# Nanobody substitutions against a bacterial Cro/Cl family transcriptional regulator

Target sequence: MLKRDTHNIEAIKKAAEICGSLSKLAIAIEANYSSAFKWAHGKAVPSPLNCMKIEKATRGQVKKEDIRPNFDWKRFKLI

Starting nanobody: QVQLQESGGGLVQPGGSLRLSCSASGSISSINILGWYRQALGKQRELVANILRSGSTNYIDSVKGRFTISRDNAKNMVYLQMNSLKPEDTAVYFCNAAKFSPTAPGGFYDYWGQGTQVTVSS

The predicted pose of the binder on its target:
């Protein structure tokens, strides 16, 4: 049973497009393809670290806040 | 799960002091953010102060210099020392514990106490 909030699947798809493909996105952030596939299909929520890696890999075109808009990034910065 | 219970609220005159206590049912040493919020009648709950695992503290402007948050990990207690109280400080005060989890909704599991009433009246 999923207990976590949904994320913005379209942000993941945009990041994949920017990197060239979902496979290339996964390679760019050192994640396995199965994880990226799950993010793109709503089967798993990317961790805050992976959201930050995606932002970096897209040179800021896809922000971590775009990927997880419900995540409390303000409180996360404090810790 | 962490269960929180506040105490120390009451009626006090302007300029007076109160010390709120928050007792936790389990260890608070791993809790990322501990805090006090307040809710005045007809208003939304607002942050008052928080304290991080590092000991770093944050306060809203209206209480800076008057309120002090502290924690005692050994006793699983969080405190709010409130000095120079004003009628505007009248509210129900809630203890909060926020535990980081990368898979939690919003990234944190929030635990709340039941609240304790603070009334500042002449």
């Amino acid at each position: 049973m999923l207990k976590r909030d949904t994320h913005n699947i379209e942000a993941i798809k945009k990041a994949a497009e920017i990197c060239g493909s979902l496979s290339k996105l996964a390679i760019a952030i050192e994640a396995n393809y199965s994880s990226a596939f799950k993010w793109a299909h709503g089967k798993a929520v990317p961790s805050p670290l992976n959201c930050m890696k995606i932002e970096k890999a897209t040179r800021g075109q896809v922000k971590k806040e775009d990927i997880r808009p419900n995540f409390d990034w303000k409180r996360f910065k404090l810790i | 799960q962490v269960q929180l219970q506040e105490s120390g609220g009451g009626l006090v005159q302007p300029g007076g002091s109160l010390r709120l206590s928050c007792s936790a049912s389990g260890s608070i040493s791993s809790i990322n953010i501990l805090g006090w919020y307040r809710q005045a009648l007809g208003k939304q709950r607002e942050l008052v102060a928080n304290i991080l695992r590092s000991g770093s503290t944050n306060y809203i402007d209206s209480v800076k210099g008057r309120f002090t948050i502290s924690r005692d990990n050994a006793k699983n207690m969080v405190y709010l020392q409130m000095n120079s109280l004003k009628p505007e400080d009248t509210a129900v005060y809630f203890c909060n514990a926020a535990k980081f989890s990368p898979t939690a909704p919003g990234g944190f599991y929030d635990y709340w106490g039941q609240g304790t009433q603070v009334t500042v009246s002449s």

The site combines the target's helical residues P48, R75, F76 and L78 with loop residues including R68, F71, D72 and I79. The nanobody meets it through I33 in CDR1, L52 in CDR2 and a stretch of CDR3 from F100 to D110. Residues are numbered sequentially along each chain, without an antibody numbering scheme.

All structures and outcomes come from a prediction model and its interface score, not from measurement. Each round is compared with the parent sequence, the best design up to that point.

## Round 1: N50K and G107A

N50K with G107A is predicted to impair binding severely. In the parent, CDR2's N50 only brushes the target's L78, and CDR3's G107 brushes F71. The variant cannot be placed reliably. A charge near leucine or a methyl group in a tight loop could be responsible, but the pair does not separate them.

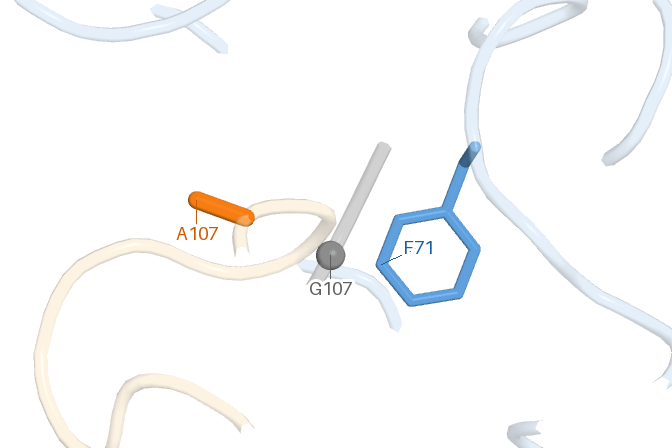
G107A near the target's F71, laid onto the parent's pose, with the old side chain gray, the new one orange and target residues blue. Here and below, any dashes link polar atoms that lie close in one sampled model; the description keeps to bonds found in a majority of the models.

## Round 2: F108Y and D110W

Together, F108Y and D110W underperform badly in silico. The parent's F108 lies against the target's D72, R75, F76 and I79, while D110 forms a salt bridge with R75. No dependable pose remains. The added hydroxyl may be hard to bury, or tryptophan may crowd the arginine.

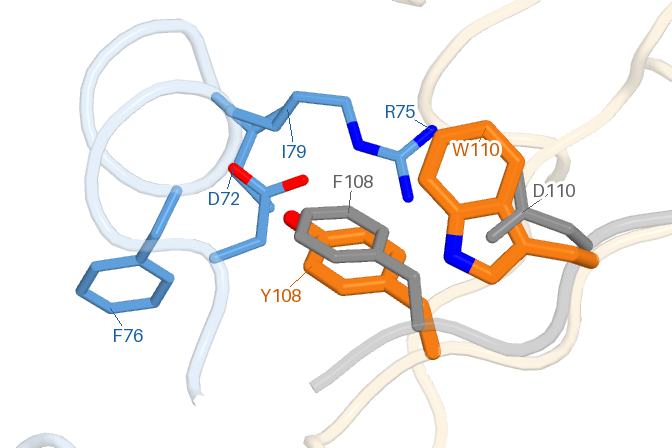
F108Y and D110W on the parent's pose, with the target's D72, R75, F76 and I79.

## Round 3: I33D

I33D is far inferior by the score. The CDR1 isoleucine rests on the target's R75 and I79, and with aspartate the model finds no convincing complex. A nearby arginine might seem to invite an acid, but the position probably needs nonpolar contact with I79 and the carbon stem of R75.

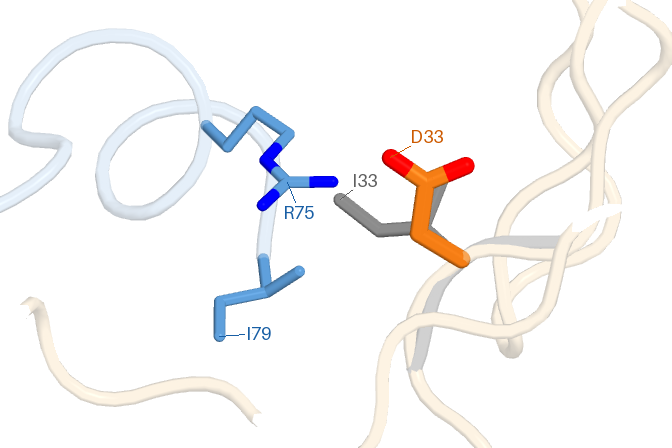
I33D on the parent's pose, beside the target's R75 and I79.

## Round 4: F100N and F108W

For F100N with F108W, the predicted effect is negative. The parent's F100 covers a hydrophobic patch made of the target's P48, F71, F76 and I79, sharing F76 and I79 with F108. The variant's placement is uncertain. Asparagine likely covers the patch poorly, and the larger ring at 108 may add a problem of its own.

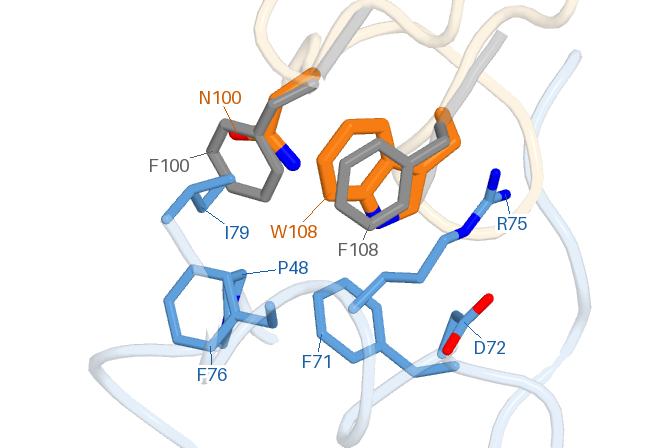
F100N and F108W on the parent's pose, with the target's P48, F71, D72, R75, F76 and I79.

## Round 5: P102S and G106W

P102S and G106W are predicted to be harmful in combination. Both CDR3 positions bind through their backbone in the parent, P102 hydrogen bonding to the target's R68 and G106 to the backbone of D72. The new pose is unreliable. Losing proline's rigidity or adding tryptophan's bulk could disturb the loop shape these bonds require.

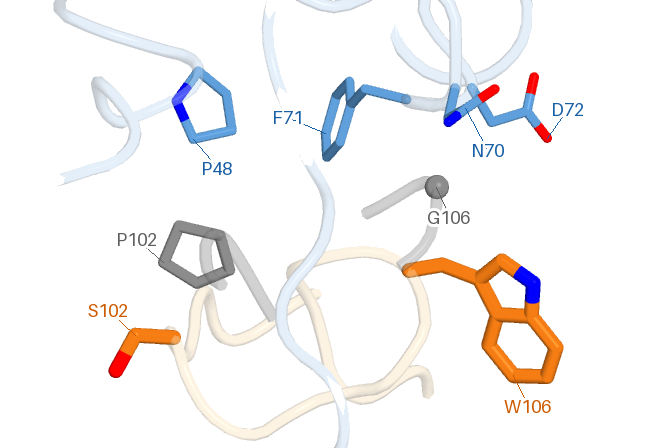
P102S and G106W, with the target's P48, N70, F71 and D72.

## Round 6: G106N

G106N outperforms the parent in silico. Asparagine keeps the glycine's backbone hydrogen bond to the target's D72, so this contact does not explain the gain. Asparagine can adopt turn conformations usually reserved for glycine and may steady the loop. G106N joins the parent sequence.

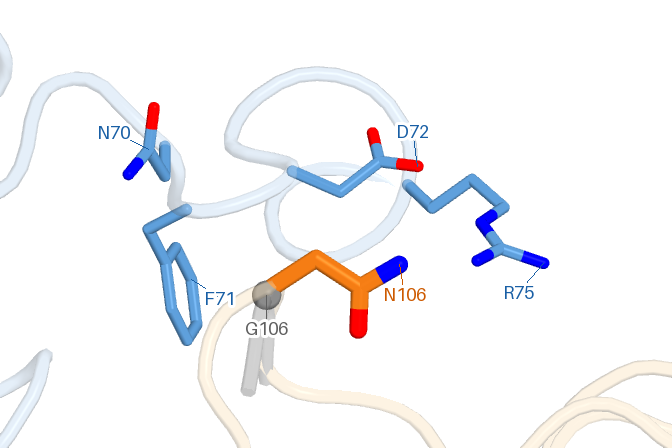
G106N, with the target's N70, F71, D72 and R75.

## Round 7: N58F

N58F is predicted to be harmless but brings no benefit. CDR2's N58 grazes the target's L78, whereas phenylalanine finds no consistent partner. Elsewhere, the nanobody's P102 stops packing against the target's P48. Position 58 appears too peripheral for a hydrophobic ring to help, and the substitution is not kept.

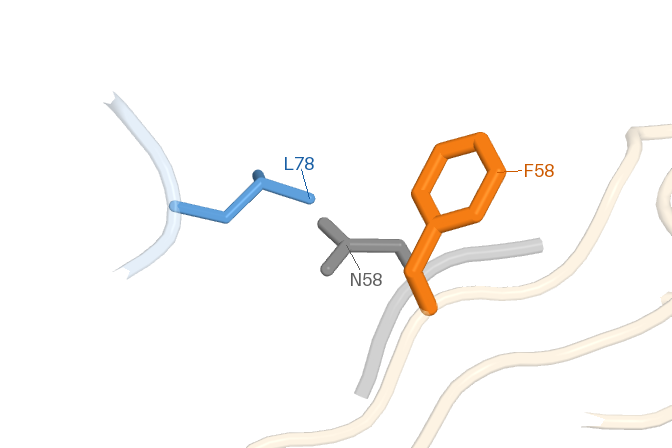
N58F near the target's L78.

## Round 8: F100L and F108T

F100L with F108T has a strongly negative predicted effect. The rings that cover the target's P48, F71, F76 and I79 and reach D72 and R75 are both removed, and the model cannot settle on a pose. Leucine is still hydrophobic, but it and the small threonine probably leave too much of that surface unfilled.

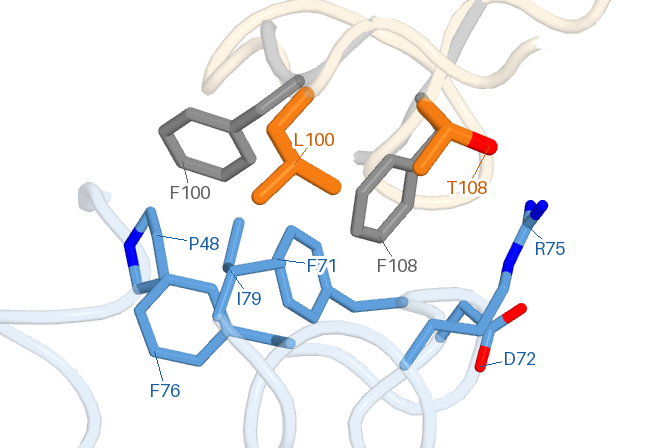
F100L and F108T on the parent's pose, with the target's P48, F71, D72, R75, F76 and I79.

## Round 9: F100R and F108L

The pair F100R and F108L is predicted to be very harmful. Again both rings leave the surface around the target's F76 and I79, and no trustworthy complex emerges. Arginine would bring charge into a nonpolar patch and leucine offers less area than phenylalanine, though their shares of the loss are unknown.

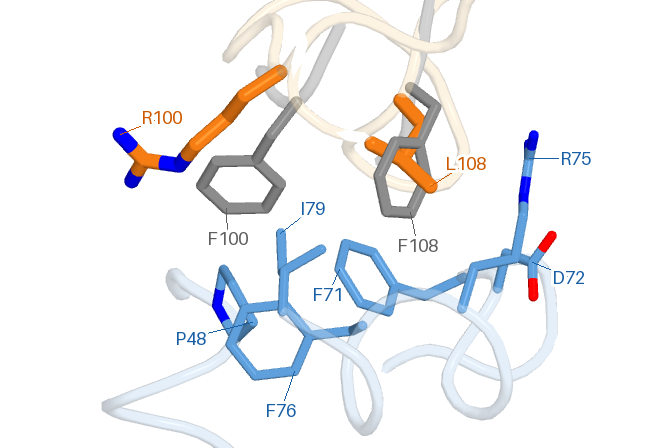
F100R and F108L on the parent's pose, with the target's P48, F71, D72, R75, F76 and I79.

## Round 10: I33L and L52S

I33L with L52S is predicted to improve binding. L33 retains contact with the target's R75 and I79 and also reaches L78, which the shortened residue 52 now only skims. In CDR3, P105 gains packing against the target's R4, while P102 leaves P48 and both P102 and A104 lose backbone hydrogen bonds to R68.

CDR1 seems to take over L78 from CDR2, although neither substitution can be credited alone. Both are carried forward.

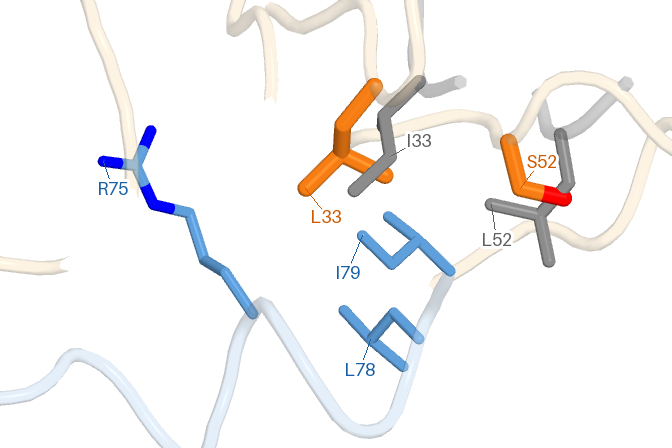
I33L and L52S, with the target's R75, L78 and I79.

## Round 11: N32D and S52D

With N32D and S52D, the design is much inferior by the score. In the parent, CDR1's N32 sits against the target's I79 and S52 lies at the edge of L78. The variant has no well-defined pose. Carboxylates beside these aliphatic residues would plausibly lose water without gaining a partner.

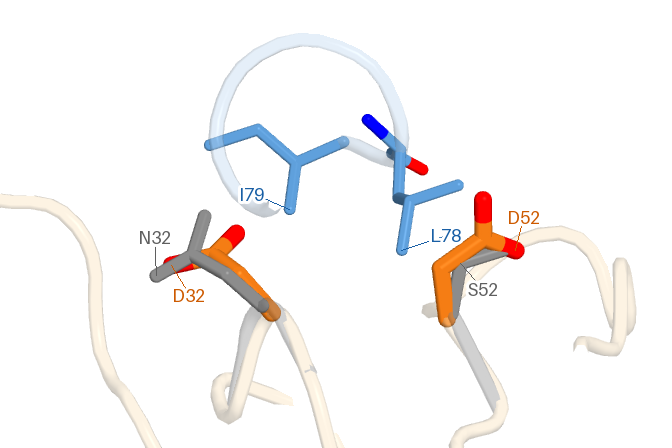
N32D and S52D on the parent's pose, beside the target's L78 and I79.

## Round 12: A98K and G107L

A98K and G107L together are predicted to impair binding heavily. These small CDR3 residues make only glancing contact in the parent, A98 with the target's R75 and G107 with F71. The model loses confidence in the complex. Lysine may repel R75, and, as in round 1, there may be no room for a side chain at 107.

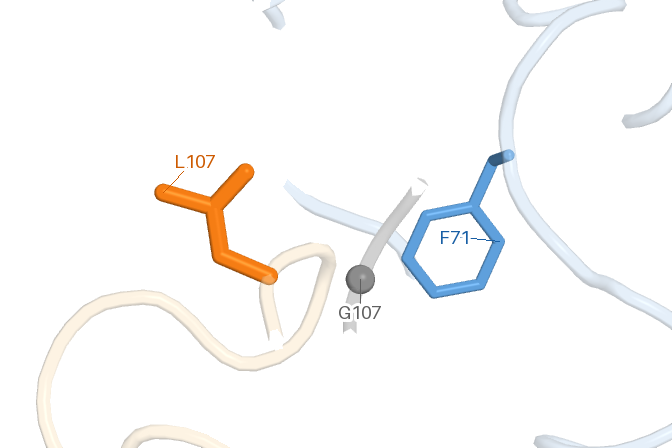
G107L on the parent's pose, near the target's F71.

## Round 13: N32H and F108R

N32H with F108R underperforms the parent by a wide margin in silico. The parent's N32 and F108 both contact the target's I79, with F108 also against D72, R75 and F76. No reliable pose is found. Arginine could in principle pair with D72, but it would replace a well-packed ring with a positive charge beside R75. Histidine's part is unresolved.

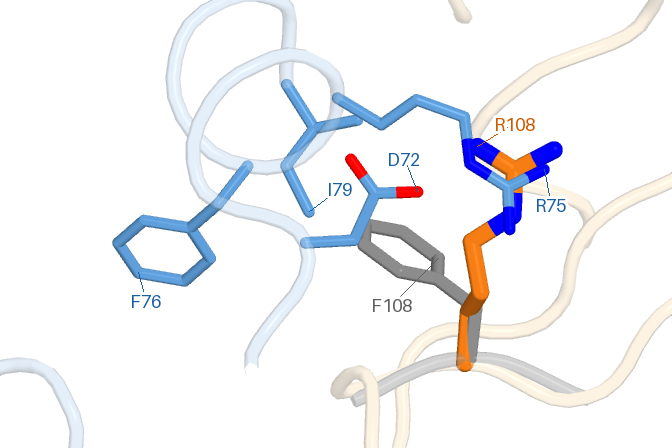
F108R on the parent's pose, with the target's D72, R75, F76 and I79.

## Round 14: N50S and F108W

Combining N50S and F108W is predicted to be highly harmful. N50 has only a faint contact with the target's L78, whereas F108 is fitted among D72, R75, F76 and I79. The variant's pose is doubtful. F108W also appears in round 4, which suggests that tryptophan is too large here, though it is not tested alone.

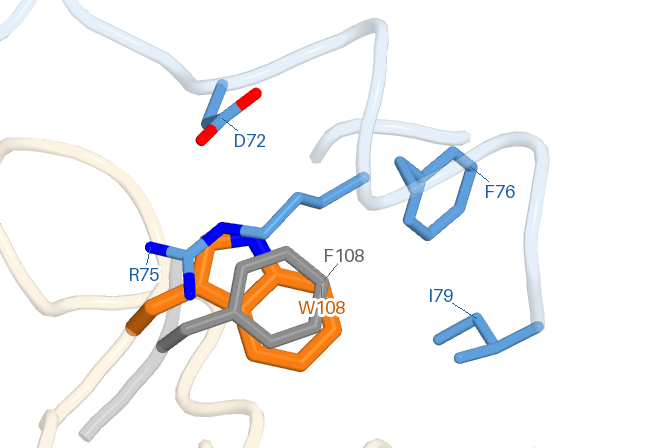
F108W, with the target's D72, R75, F76 and I79.

## Round 15: T103R and Y109E

For T103R with Y109E, the predicted effect is positive. Neither CDR3 position has a lasting target contact in the parent. R103 now lightly touches the target's T6 and R68, while E109 still has no steady partner. P102 and A104 regain their backbone hydrogen bonds to R68, and P105 releases R4.

The benefit may come indirectly from a better-seated loop, and it cannot be assigned to either substitution. Both enter the parent sequence.

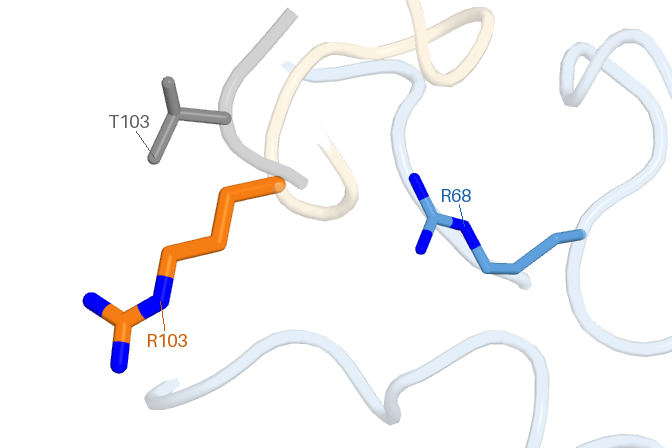
T103R near the target's R68.

## Round 16: L33V

L33V is about level with the parent by the score. Valine keeps the target's L78 but gives up R75 and I79, and the nanobody's N32 also loses I79. Meanwhile its N50 and S52 pack against L78, and its N96 hydrogen bonds to R75. These contacts appear to offset the shorter side chain. The parent keeps L33.

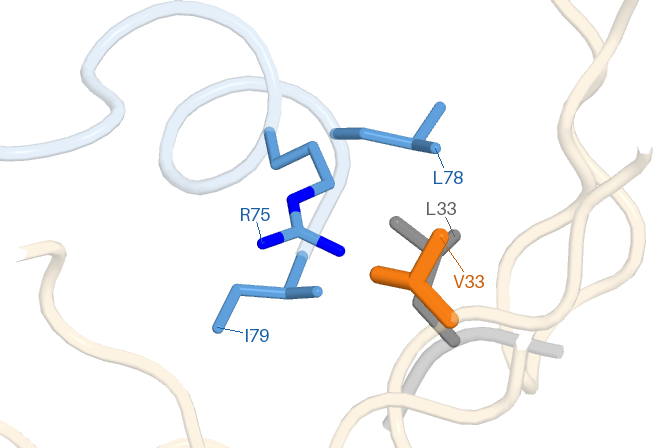
L33V, with the target's R75, L78 and I79.

## Round 17: F100G

F100G is predicted to impair binding. Where phenylalanine covers the target's P48, F71, F76 and I79, glycine manages only a slight touch on I79. This substitution isolates position 100 and supports the idea that filling the hydrophobic patch matters.

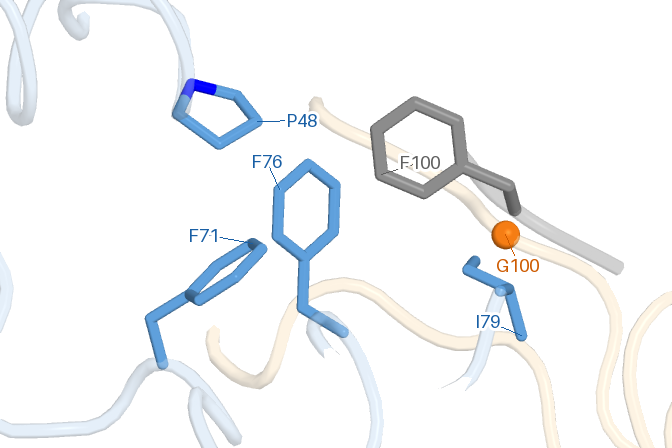
F100G, with the target's P48, F71, F76 and I79.

## Round 18: D110A

D110A leaves predicted binding essentially unchanged. The salt bridge to the target's R75 disappears, alanine has no stable contact, and the nanobody adopts a different pose. The bridge is thus not required for a comparable score, but it may still matter in the parent's pose. D110 stays.

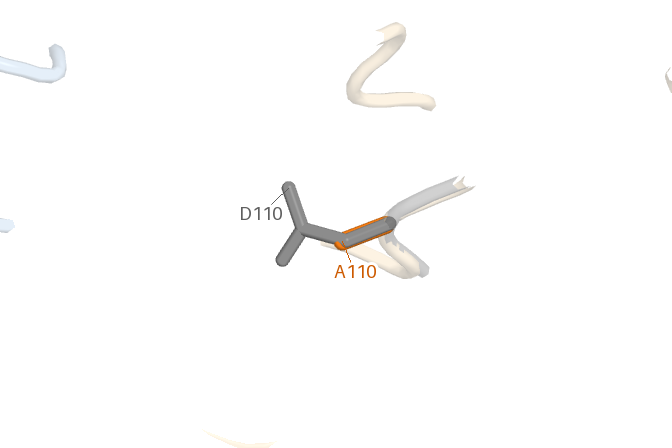
D110A, with the parent laid onto the variant's pose and no target residue close enough to be drawn.

## Round 19: F100V

F100V underperforms in silico. Valine packs against the target's I79 but does not reach P48, F71 or F76, and the nanobody's F108 loses its own contact with I79. Hydrophobicity alone seems insufficient: the phenyl ring probably supplies reach and helps position F108. The parent sequence is unchanged.

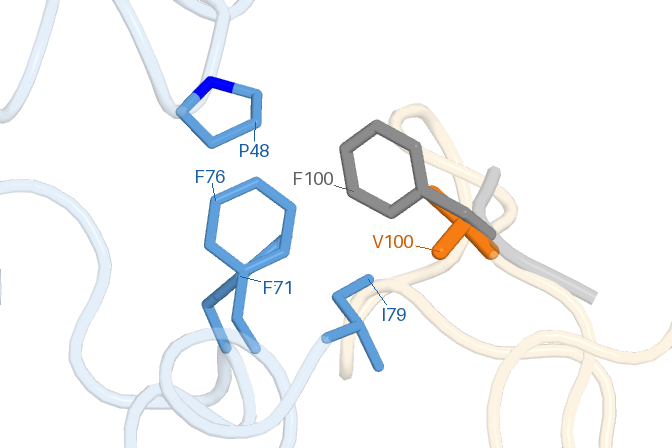
F100V, with the target's P48, F71, F76 and I79.

## The final design

The best design is the one from round 15, carrying I33L, L52S, T103R, G106N and Y109E. It is far superior to the starting nanobody by the score, and its interface is predicted with confidence.

Final sequence: QVQLQESGGGLVQPGGSLRLSCSASGSISSINLLGWYRQALGKQRELVANISRSGSTNYIDSVKGRFTISRDNAKNMVYLQMNSLKPEDTAVYFCNAAKFSPRAPNGFEDYWGQGTQVTVSS

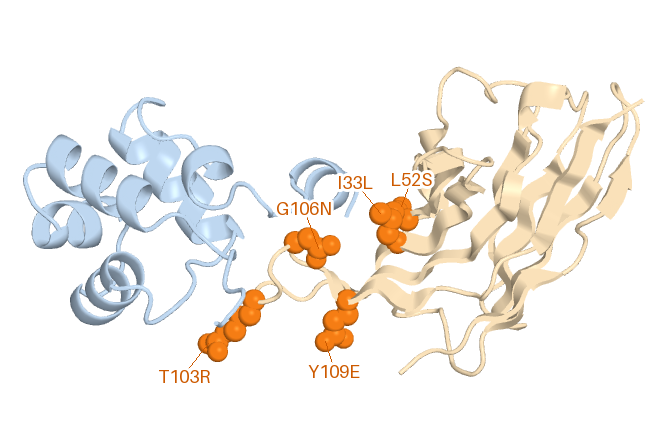
The final complex, with the target pale blue, the nanobody pale orange and side chains that differ from the start as orange spheres.

## What the predictions favor

The predictions favor phenylalanines at nanobody positions 100 and 108, covering the target's P48, F71, F76 and I79 and lying against D72 and R75. The evidence is direct for F100, while F108 is only ever changed alongside another residue. Position 33 suits an aliphatic side chain facing the target's R75, L78 and I79, with N32 next to it against I79.

CDR3 also needs a shape that presents its backbone, with P102 and A104 bonding to the target's R68 and residue 106 to D72. Asparagine is preferred to glycine at 106, and the pair R103 and E109 is predicted to help. D110 pairs with the target's R75, although alanine scores similarly in another pose.

The clearest things to avoid are a small residue at 100 and aspartate at 33. Paired substitutions also argue, less directly, against replacing F108 or G107, enlarging A98, and placing charges at 32, 50 or 52 beside the target's L78 and I79.